Designing a nanobody against a Leptospira SH3 domain protein

A tyrosine set in a loop rich in glycine and proline is the most distinctive residue of this site on an SH3 domain protein from Leptospira. Beside the loop lie strands bearing aromatic and charged side chains. The binder is a nanobody, and all structures and binding outcomes described here are computed, not measured.

Target sequence: MDSHKPKGRLINLHGYSIESDGYEKYQTTKDVYFRSKPIIDKGNVIRYDKLVPEDCINPVGADIPPEEYIRIPKESYVLLIGHTLTKEVISGKEGNWYYVRLFPPCSGGYPTTSVEGWVFGEYIEKLKK

Starting nanobody: QVQLVESGGGLVQAGGSLRLSCAASGATSPIDLFTWFRQAPGKEREFVAAVWDGQTPPTYLPSVKGRFTISRDNAKNTVYLQMSSLKPEDTAVYYCGGLLIDVRRGGTFDFYWGQGTQVTVSS

In silico complex, binder last:
């Protein structure tokens, strides 16, 4: 589709206009909701515990309380695909929505898949060399 | 072509220590995720430890947490597994794994496996 767009280009992603960020490597800075749309709605939260493959022999959360399985854990590795052109205010914080590719490991194992979705932009940071 | 080569295995008595190494060659960037797996005779391959490139904390199989330490040296594109307080049940072939993400191709990724190194812990 348009997954190979260079950084800085305007693209249409599933009906949303974004600026491409070139699949640069980032990590989450806190536990964050992963969403199917750049909108605060309980119905668009993609639960972290449902991203782990069914055949995973080391399921996520061996030492994480069950109520924390909803959000992506802090310091999770992501690729930044792009961000929305306008900022929104959510719970008193202003920011962009970021479209990212997440590699949910099999309970800290080796990922067999990746998934894409939205996070609010104040909660990711670029990986340092 | 990316290749992973393990070294450092051997025979050691219970309570002893070993340090495994795995060097990646043929990659144009640091390996994004290094892993260690192990396989004992007659058992399925088992996750041991993993570390991402960057500041992300390593993850460990619970039975080795506190005894094993994974670390990496990006300048050498090499991952290490420091194994301490070894037990006979740690006896296995240890495999290095690597995930390499190609950001120029939309974040596609490939997995590479080493051939393994034998660790034998005698009682």
């Amino acid at each position: 589709m348009d997954s190979h767009k260079p950084k800085g280009r305007l693209i249409n992603l599933h009906g949303y206009s974004i600026e491409s960020d070139g699949y640069e490597k980032y990590q989450t800075t806190k536990d964050v909701y992963f969403r199917s749309k750049p909108i605060i709605d309980k119905g668009n939260v993609i639960r972290y515990d449902k991203l782990v493959p069914e055949d995973c022999i080391n399921p996520v959360g061996a030492d994480i309380p069950p109520e924390e399985y909803i959000r992506i854990p802090k310091e999770s590795y992501v690729l930044l695909i792009g961000h929305t052109l306008t900022k929104e205010v959510i719970s008193g914080k202003e920011g962009n929505w970021y479209y990212v590719r997440l590699f949910p490991p099999c309970s800290g194992g080796y990922p067999t898949t990746s998934v894409e979705g939205w996070v609010f932009g104040e909660y990711i940071e670029k990986l340092k060399k | 072509q990316v290749q992973l080569v393990e070294s450092g295995g051997g025979l050691v008595q219970a309570g002893g220590s070993l340090r495994l190494s795995c060097a990646a060659s043929g990659a144009t960037s640091p390996i994004d995720l290094f892993t260690w797996f192990r396989q004992a005779p007659g058992k399925e391959r088992e996750f041991v430890a993993a570390v991402w490139d960057g500041q992300t904390p390593p993850t460990y199989l619970p039975s080795v947490k506190g005894r094993f330490t994974i670390s990496r040296d990006n300048a050498k594109n090499t991952v290490y597994l420091q194994m301490s307080s070894l037990k006979p049940e740690d006896t296995a072939v240890y495999y290095c794994g690597g995930l390499l993400i190609d950001v120029r191709r939309g974040g596609t990724f490939d997995f590479y496996w080493g051939q393994g190194t034998q660790v034998t812990v005698s009682s």

Numbering runs sequentially along each chain, without an antibody numbering scheme. At the start, the binder's Phe37, Phe111 and Trp113 gather around that tyrosine, the target's Tyr110. The binder's Trp52 and Ile101 rest on the target's Tyr77 and Phe103, while its Asp32 forms a salt bridge with the target's Lys25 and a hydrogen bond with Tyr77. Each step edits the best design so far and is compared with it.

What happens when the binder's Thr56 goes to Ser and Pro57 to Thr, both in CDR2? Predicted affinity increases greatly, and both edits are kept. Thr56 hydrogen-bonded to the backbone of the target's Glu75, and Pro57 lay against that residue. Ser56 has no lasting contact and Thr57 only grazes Glu75, but the binder's Trp52 now also reaches the target's Pro111. A less constrained loop may seat the tryptophan better, though neither edit can be credited alone.

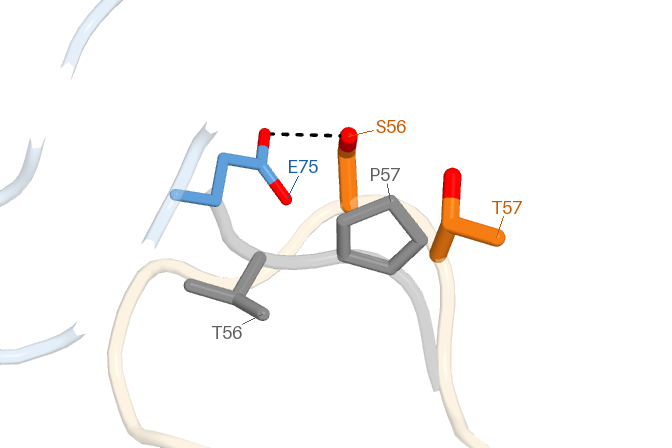
Thr56 to Ser and Pro57 to Thr near the target's Glu75, with the old binder laid onto the new pose, old side chains gray, new ones orange and target residues blue. The close-ups each come from a single predicted structure, whose polar contacts are dashed; the description keeps to bonds found in a majority of the models.

How does the binder fare with Thr59 to Ala, also in CDR2? It is predicted to bind worse, so Thr59 stays. The threonine had no stable contact, whereas alanine meets the target's Pro105. However, the pose moves, and among the contacts exchanged, the binder's Leu33 loses the target's Tyr110 and Trp52 loses the target's Pro111. The new contacts apparently do not repay those losses.

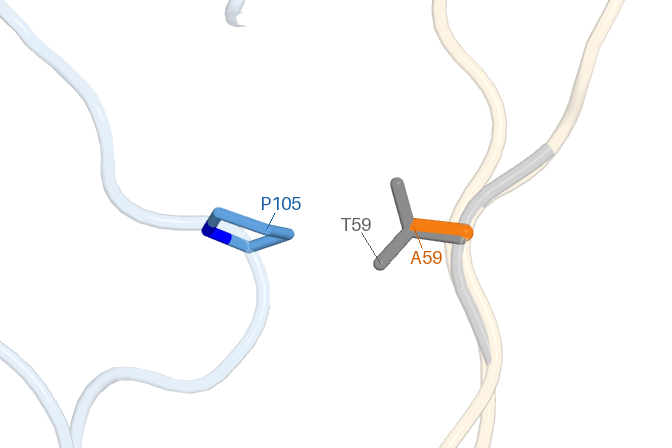
Thr59 to Ala beside the target's Pro105, with the old binder laid onto the new pose.

What does Thr57 to Arg do in the same binder loop? Predicted affinity decreases, and the edit is dropped. Arginine could in principle pair with the target's Glu75, but it only brushes that residue, as threonine did. The contacts leave the decline unexplained.

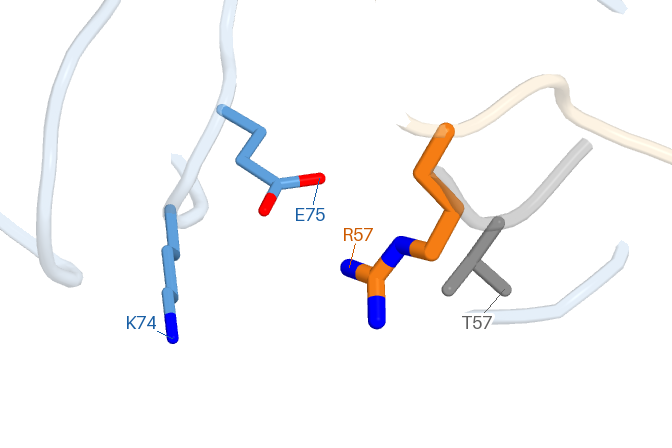
Thr57 to Arg near the target's Lys74 and Glu75.

What is the effect of Gly54 to Phe in the binder's CDR2? The design comes out behind in the prediction, and glycine remains. Glycine hardly touched the target's Leu127, while the ring lies against both Leu127 and Tyr77. The added contact does not help, perhaps because the loop needs glycine's small size or backbone freedom.

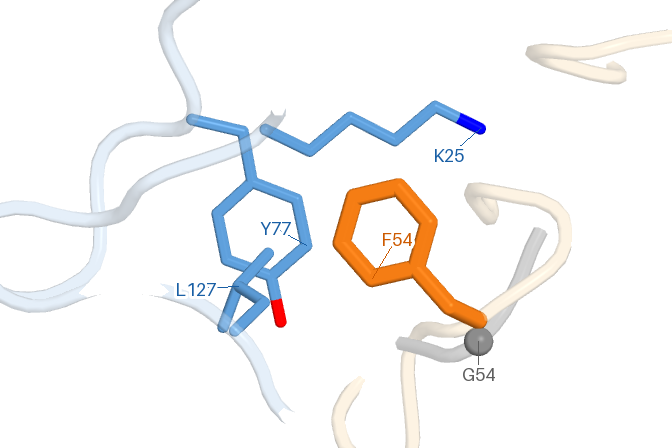
Gly54 to Phe among the target's Lys25, Tyr77 and Leu127, with the old binder laid onto the new pose.

What follows from Ile101 to Phe together with Arg104 to Glu, in the binder's CDR3? Predicted affinity is far lower, and neither is retained. Isoleucine sat on the target's Tyr77 and Phe103; phenylalanine keeps Phe103 but trades Tyr77 for Leu79. Glutamate gives up arginine's faint contact with the target's Ser3 and His4. The binder also shifts, losing contacts with the target's Gly108, Tyr110 and Pro111. The ring may be too bulky, but its effect cannot be separated from the charge reversal.

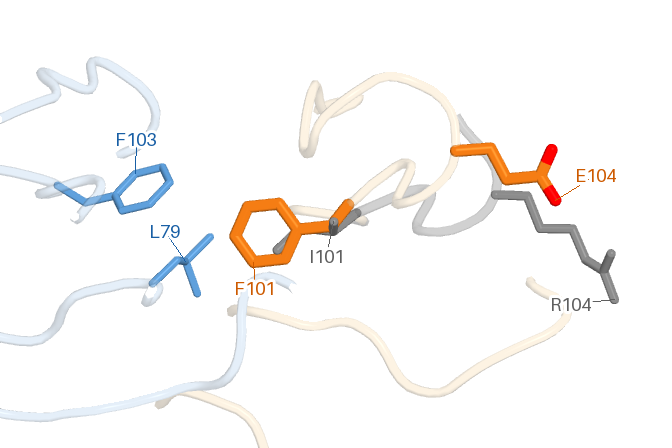
Ile101 to Phe and Arg104 to Glu, with the target's Leu79 and Phe103 and the old binder laid onto the new pose.

What about the binder's Thr35 to Phe in CDR1, combined with Trp52 to His in CDR2? This pair is predicted to bind far worse and is discarded. Thr35 lightly touched the target's Tyr110, and Trp52 spanned the target's Tyr77, Phe103 and Pro111. The edited binder cannot be placed reliably, so its contacts are unknown. Shrinking that broad nonpolar ring, crowding Tyr110, or both could be responsible.

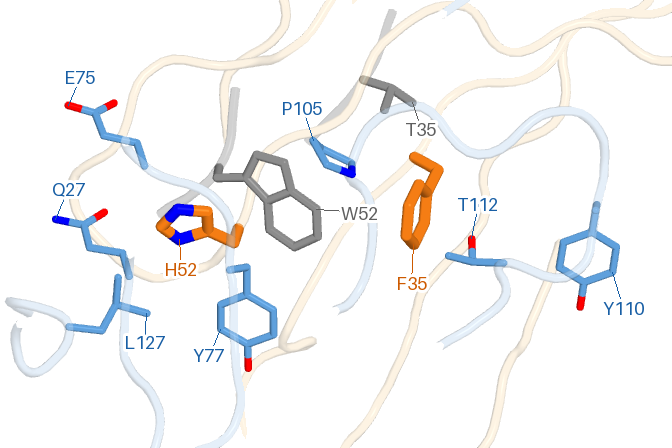
Trp52 to His and Thr35 to Phe, with the target's Gln27, Glu75, Tyr77, Pro105, Tyr110, Thr112 and Leu127.

How does Val103 to Thr in the binder's CDR3 turn out? The edit is predicted to boost binding and is carried forward. Valine only skimmed the target's His4, Tyr23, Lys25 and Leu79. Threonine settles against Lys25, and the backbone of the binder's Arg104 gains a hydrogen bond to His4. Threonine has nearly valine's shape but carries a hydroxyl, which plausibly suits this partly polar patch.

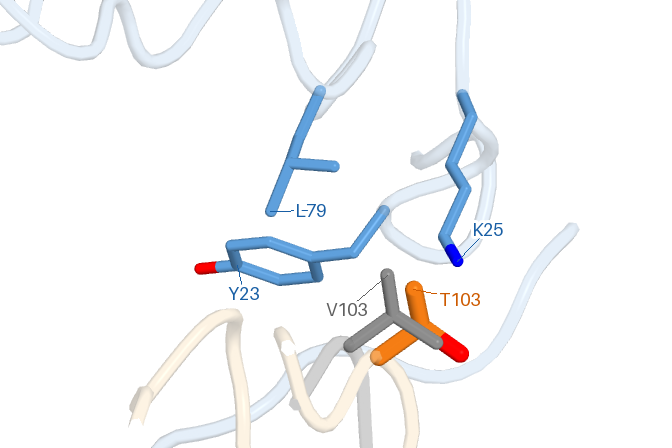
Val103 to Thr beside the target's Tyr23, Lys25 and Leu79.

What results from Gly106 to Met with Phe111 to Ala, both in the binder's CDR3? Predicted affinity falls, and both are set aside. Methionine preserves glycine's backbone hydrogen bond to the target's Arg101 and adds contact with Tyr23. Alanine scarcely reaches the target's Tyr110, on which phenylalanine rested. The pose changes, bringing some new contacts but parting the binder's Asp32 from the target's Tyr77. This step alone cannot apportion the loss.

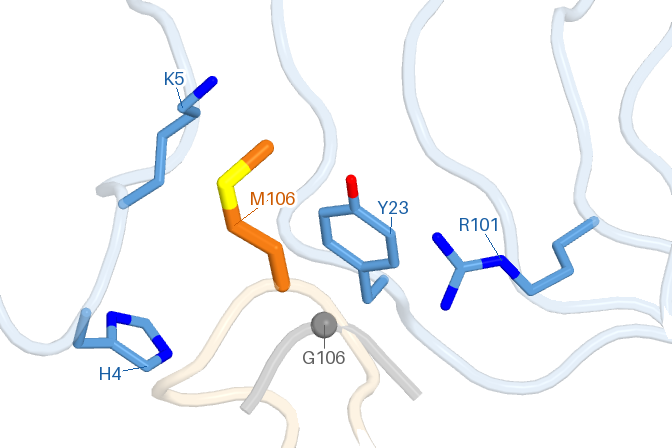
Gly106 to Met near the target's His4, Lys5, Tyr23 and Arg101.

What if the binder's Phe111 goes to Met? Predicted affinity is about the same, so phenylalanine stays. Methionine lies against the target's Tyr110 just as the ring did, suggesting that a long, flexible nonpolar chain can stand in for an aromatic one.

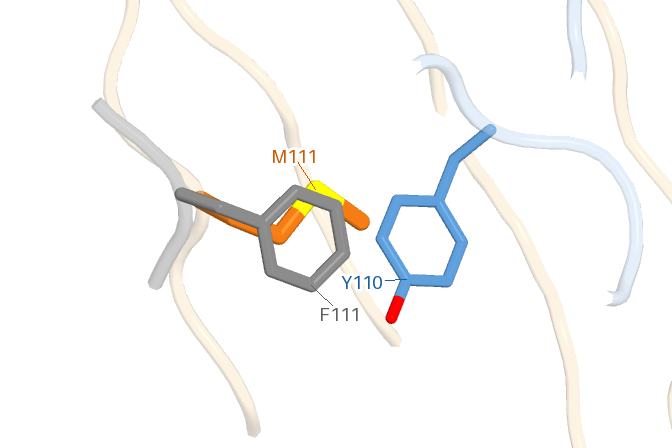
Phe111 to Met next to the target's Tyr110.

And the binder's Phe111 to Ala on its own? It is predicted to diminish binding and is not adopted. Alanine contacts the target's Pro111 instead of Tyr110. The binder repositions, gaining backbone hydrogen bonds to the target's Glu75 and Arg101, but Leu33 also leaves Tyr110 and Asp32 no longer lies against the target's Tyr77. A methyl group seems too short here, and this edit could account for the earlier paired loss.

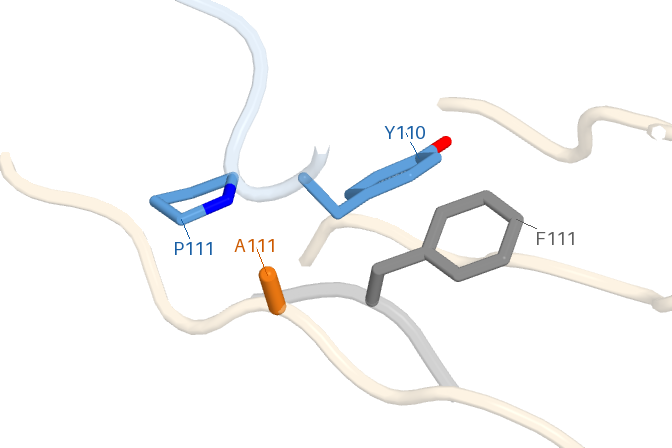
Phe111 to Ala with the target's Tyr110 and Pro111.

Where does Leu99 to Tyr, in CDR3, leave the binder? It comes out behind in the prediction, and leucine is retained. Leucine rested on the target's Pro111. Tyrosine keeps that contact, hydrogen-bonds to the proline's backbone and reaches Tyr110. Yet the binder's Trp113 loses the target's Tyr110, Phe109 loses the target's Thr113, and the bond from the binder's Arg104 to the target's His4 disappears. The larger ring probably displaces its neighbors.

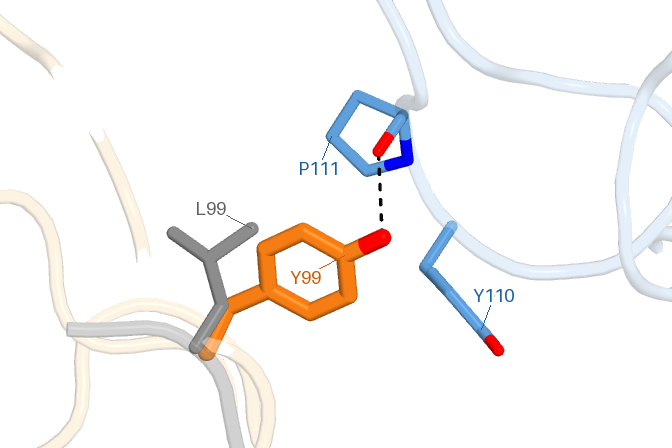
Leu99 to Tyr beside the target's Tyr110 and Pro111.

What comes of Arg105 to Thr in the binder's CDR3? Predicted affinity is higher, and the edit joins the best design so far. Arginine grazed the target's His4, and threonine grazes Ser3. Such faint contacts do not explain the gain, although shedding a long, charged side chain with no salt-bridge partner may help.

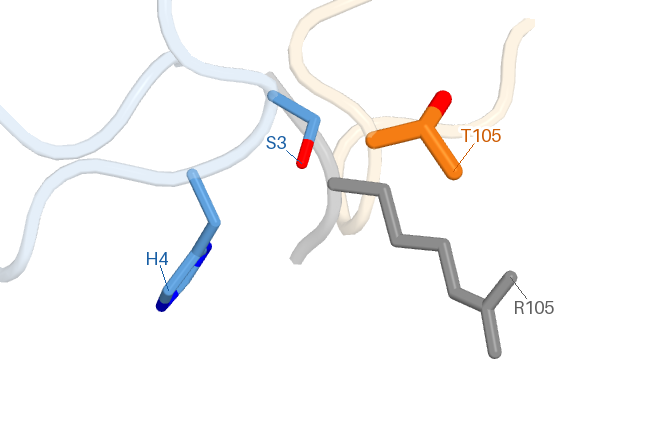
Arg105 to Thr near the target's Ser3 and His4.

How does the binder respond to Phe111 to Leu? It is predicted to bind worse, so phenylalanine remains. Leucine still meets the target's Tyr110, which even gains contact with the binder's Leu99 and a hydrogen bond from the Gly98 backbone. These contacts offer no clear cause. Taken with alanine and methionine, the result suggests that reach matters, since leucine is shorter than methionine or phenylalanine.

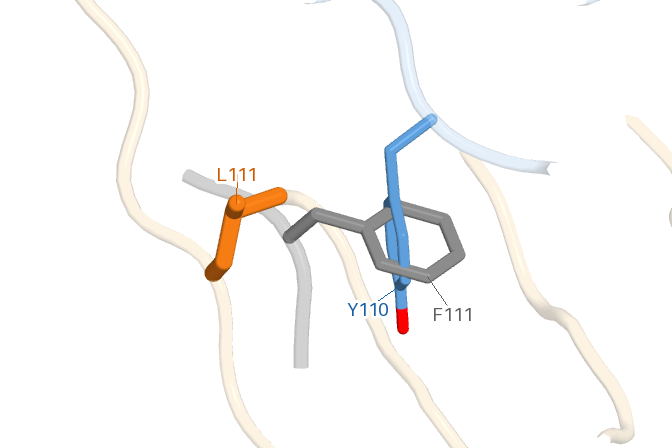
Phe111 to Leu next to the target's Tyr110.

What does Gly54 to Trp bring to the binder's CDR2? Predicted affinity decreases sharply, and the edit is rejected. Glycine lay just within reach of the target's Gln27, Glu75 and Leu127, while tryptophan presses on Tyr77 and Leu127. The binder's Asp32 loses its hydrogen bond and packing with Tyr77, and Trp52 loses the target's Phe103. The ring appears to intrude on established contacts.

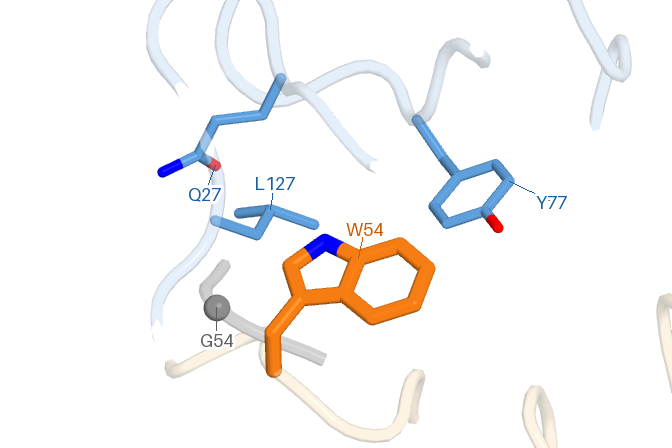
Gly54 to Trp among the target's Gln27, Tyr77 and Leu127.

What happens with Gly106 to Arg in the binder's CDR3? The prediction is essentially unchanged, and glycine stays. The backbone hydrogen bond to the target's Arg101 survives, as it did with methionine. Arginine adds contact with the target's Tyr23, while the binder's Phe109 loses the target's Pro111. This position seems to work mainly through its backbone.

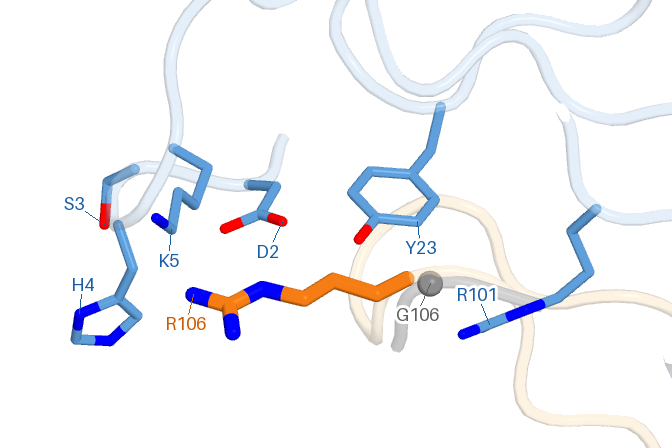
Gly106 to Arg with the target's Asp2, Ser3, His4, Lys5, Tyr23 and Arg101.

How does Gly54 to Phe fare now that the binder has threonines at 103 and 105? It is predicted to bind far worse and is dropped. The ring turns glycine's glancing contacts into packing on the target's Gln27, Tyr77 and Leu127. As with tryptophan, the binder's Asp32 lets go of Tyr77 and Trp52 leaves the target's Phe103, again suggesting too little room for a ring.

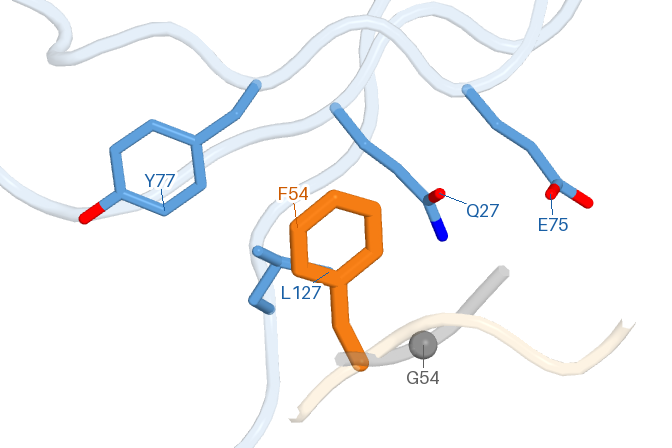
Gly54 to Phe among the target's Gln27, Glu75, Tyr77 and Leu127.

What is the outcome of Ser56 to His in the binder's CDR2? Predicted affinity increases, and histidine is kept. By this stage serine hydrogen-bonds to the target's Glu75 through both backbone and side chain, and histidine does the same. Its ring may present a donor to the glutamate more favorably, but the unchanged contacts do not establish why.

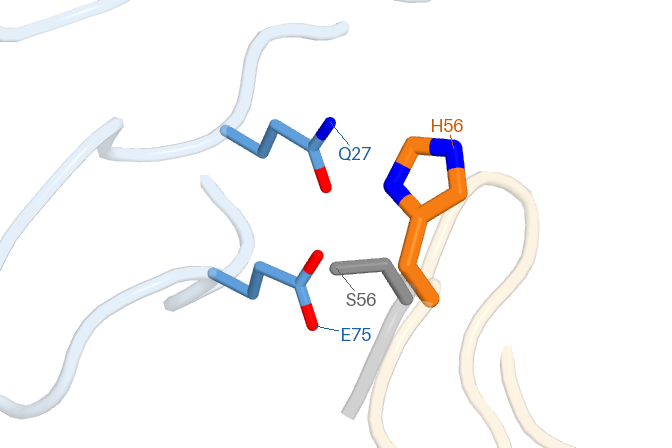
Ser56 to His near the target's Gln27 and Glu75.

The best design overall carries Thr56 to His, Pro57 to Thr, Val103 to Thr and Arg105 to Thr. It is predicted to bind far better than the starting nanobody, and its interface is modelled with confidence.

Final nanobody: QVQLVESGGGLVQAGGSLRLSCAASGATSPIDLFTWFRQAPGKEREFVAAVWDGQHTPTYLPSVKGRFTISRDNAKNTVYLQMSSLKPEDTAVYYCGGLLIDTRTGGTFDFYWGQGTQVTVSS

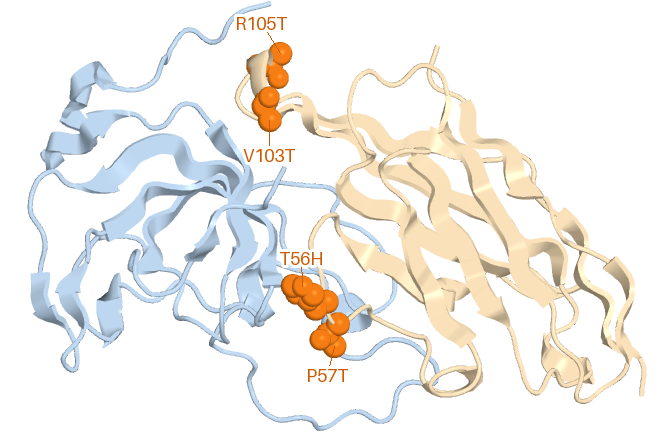
The whole final complex, with the target pale blue, the binder pale orange and side chains that differ from the start as orange spheres.

For this target, the predictions favor a nonpolar core. The binder's Leu33, Phe37, Phe111 and Trp113 surround the target's Tyr110, with phenylalanine or methionine preferred at binder position 111. The binder's Trp52, Leu99, Ile101 and Phe109 together cover the target's Tyr77, Phe103 and Pro111, although support for Trp52 and Ile101 comes only from their contacts and from paired edits.

Around that core, the predictions favor polar partners: the binder's Asp32 for the target's Lys25 and Tyr77, His56 and Thr57 for the target's Glu75, and a backbone at binder position 106 that can bond to the target's Arg101. Threonine also suits binder positions 59, 103 and 105. The binder edits they disfavor are aromatic rings in place of Gly54, tyrosine at 99, arginine at 57, alanine at 59, and alanine or leucine at 111. Added contact tends not to improve predicted binding when it disturbs the existing hold on the target's Tyr77 or Tyr110.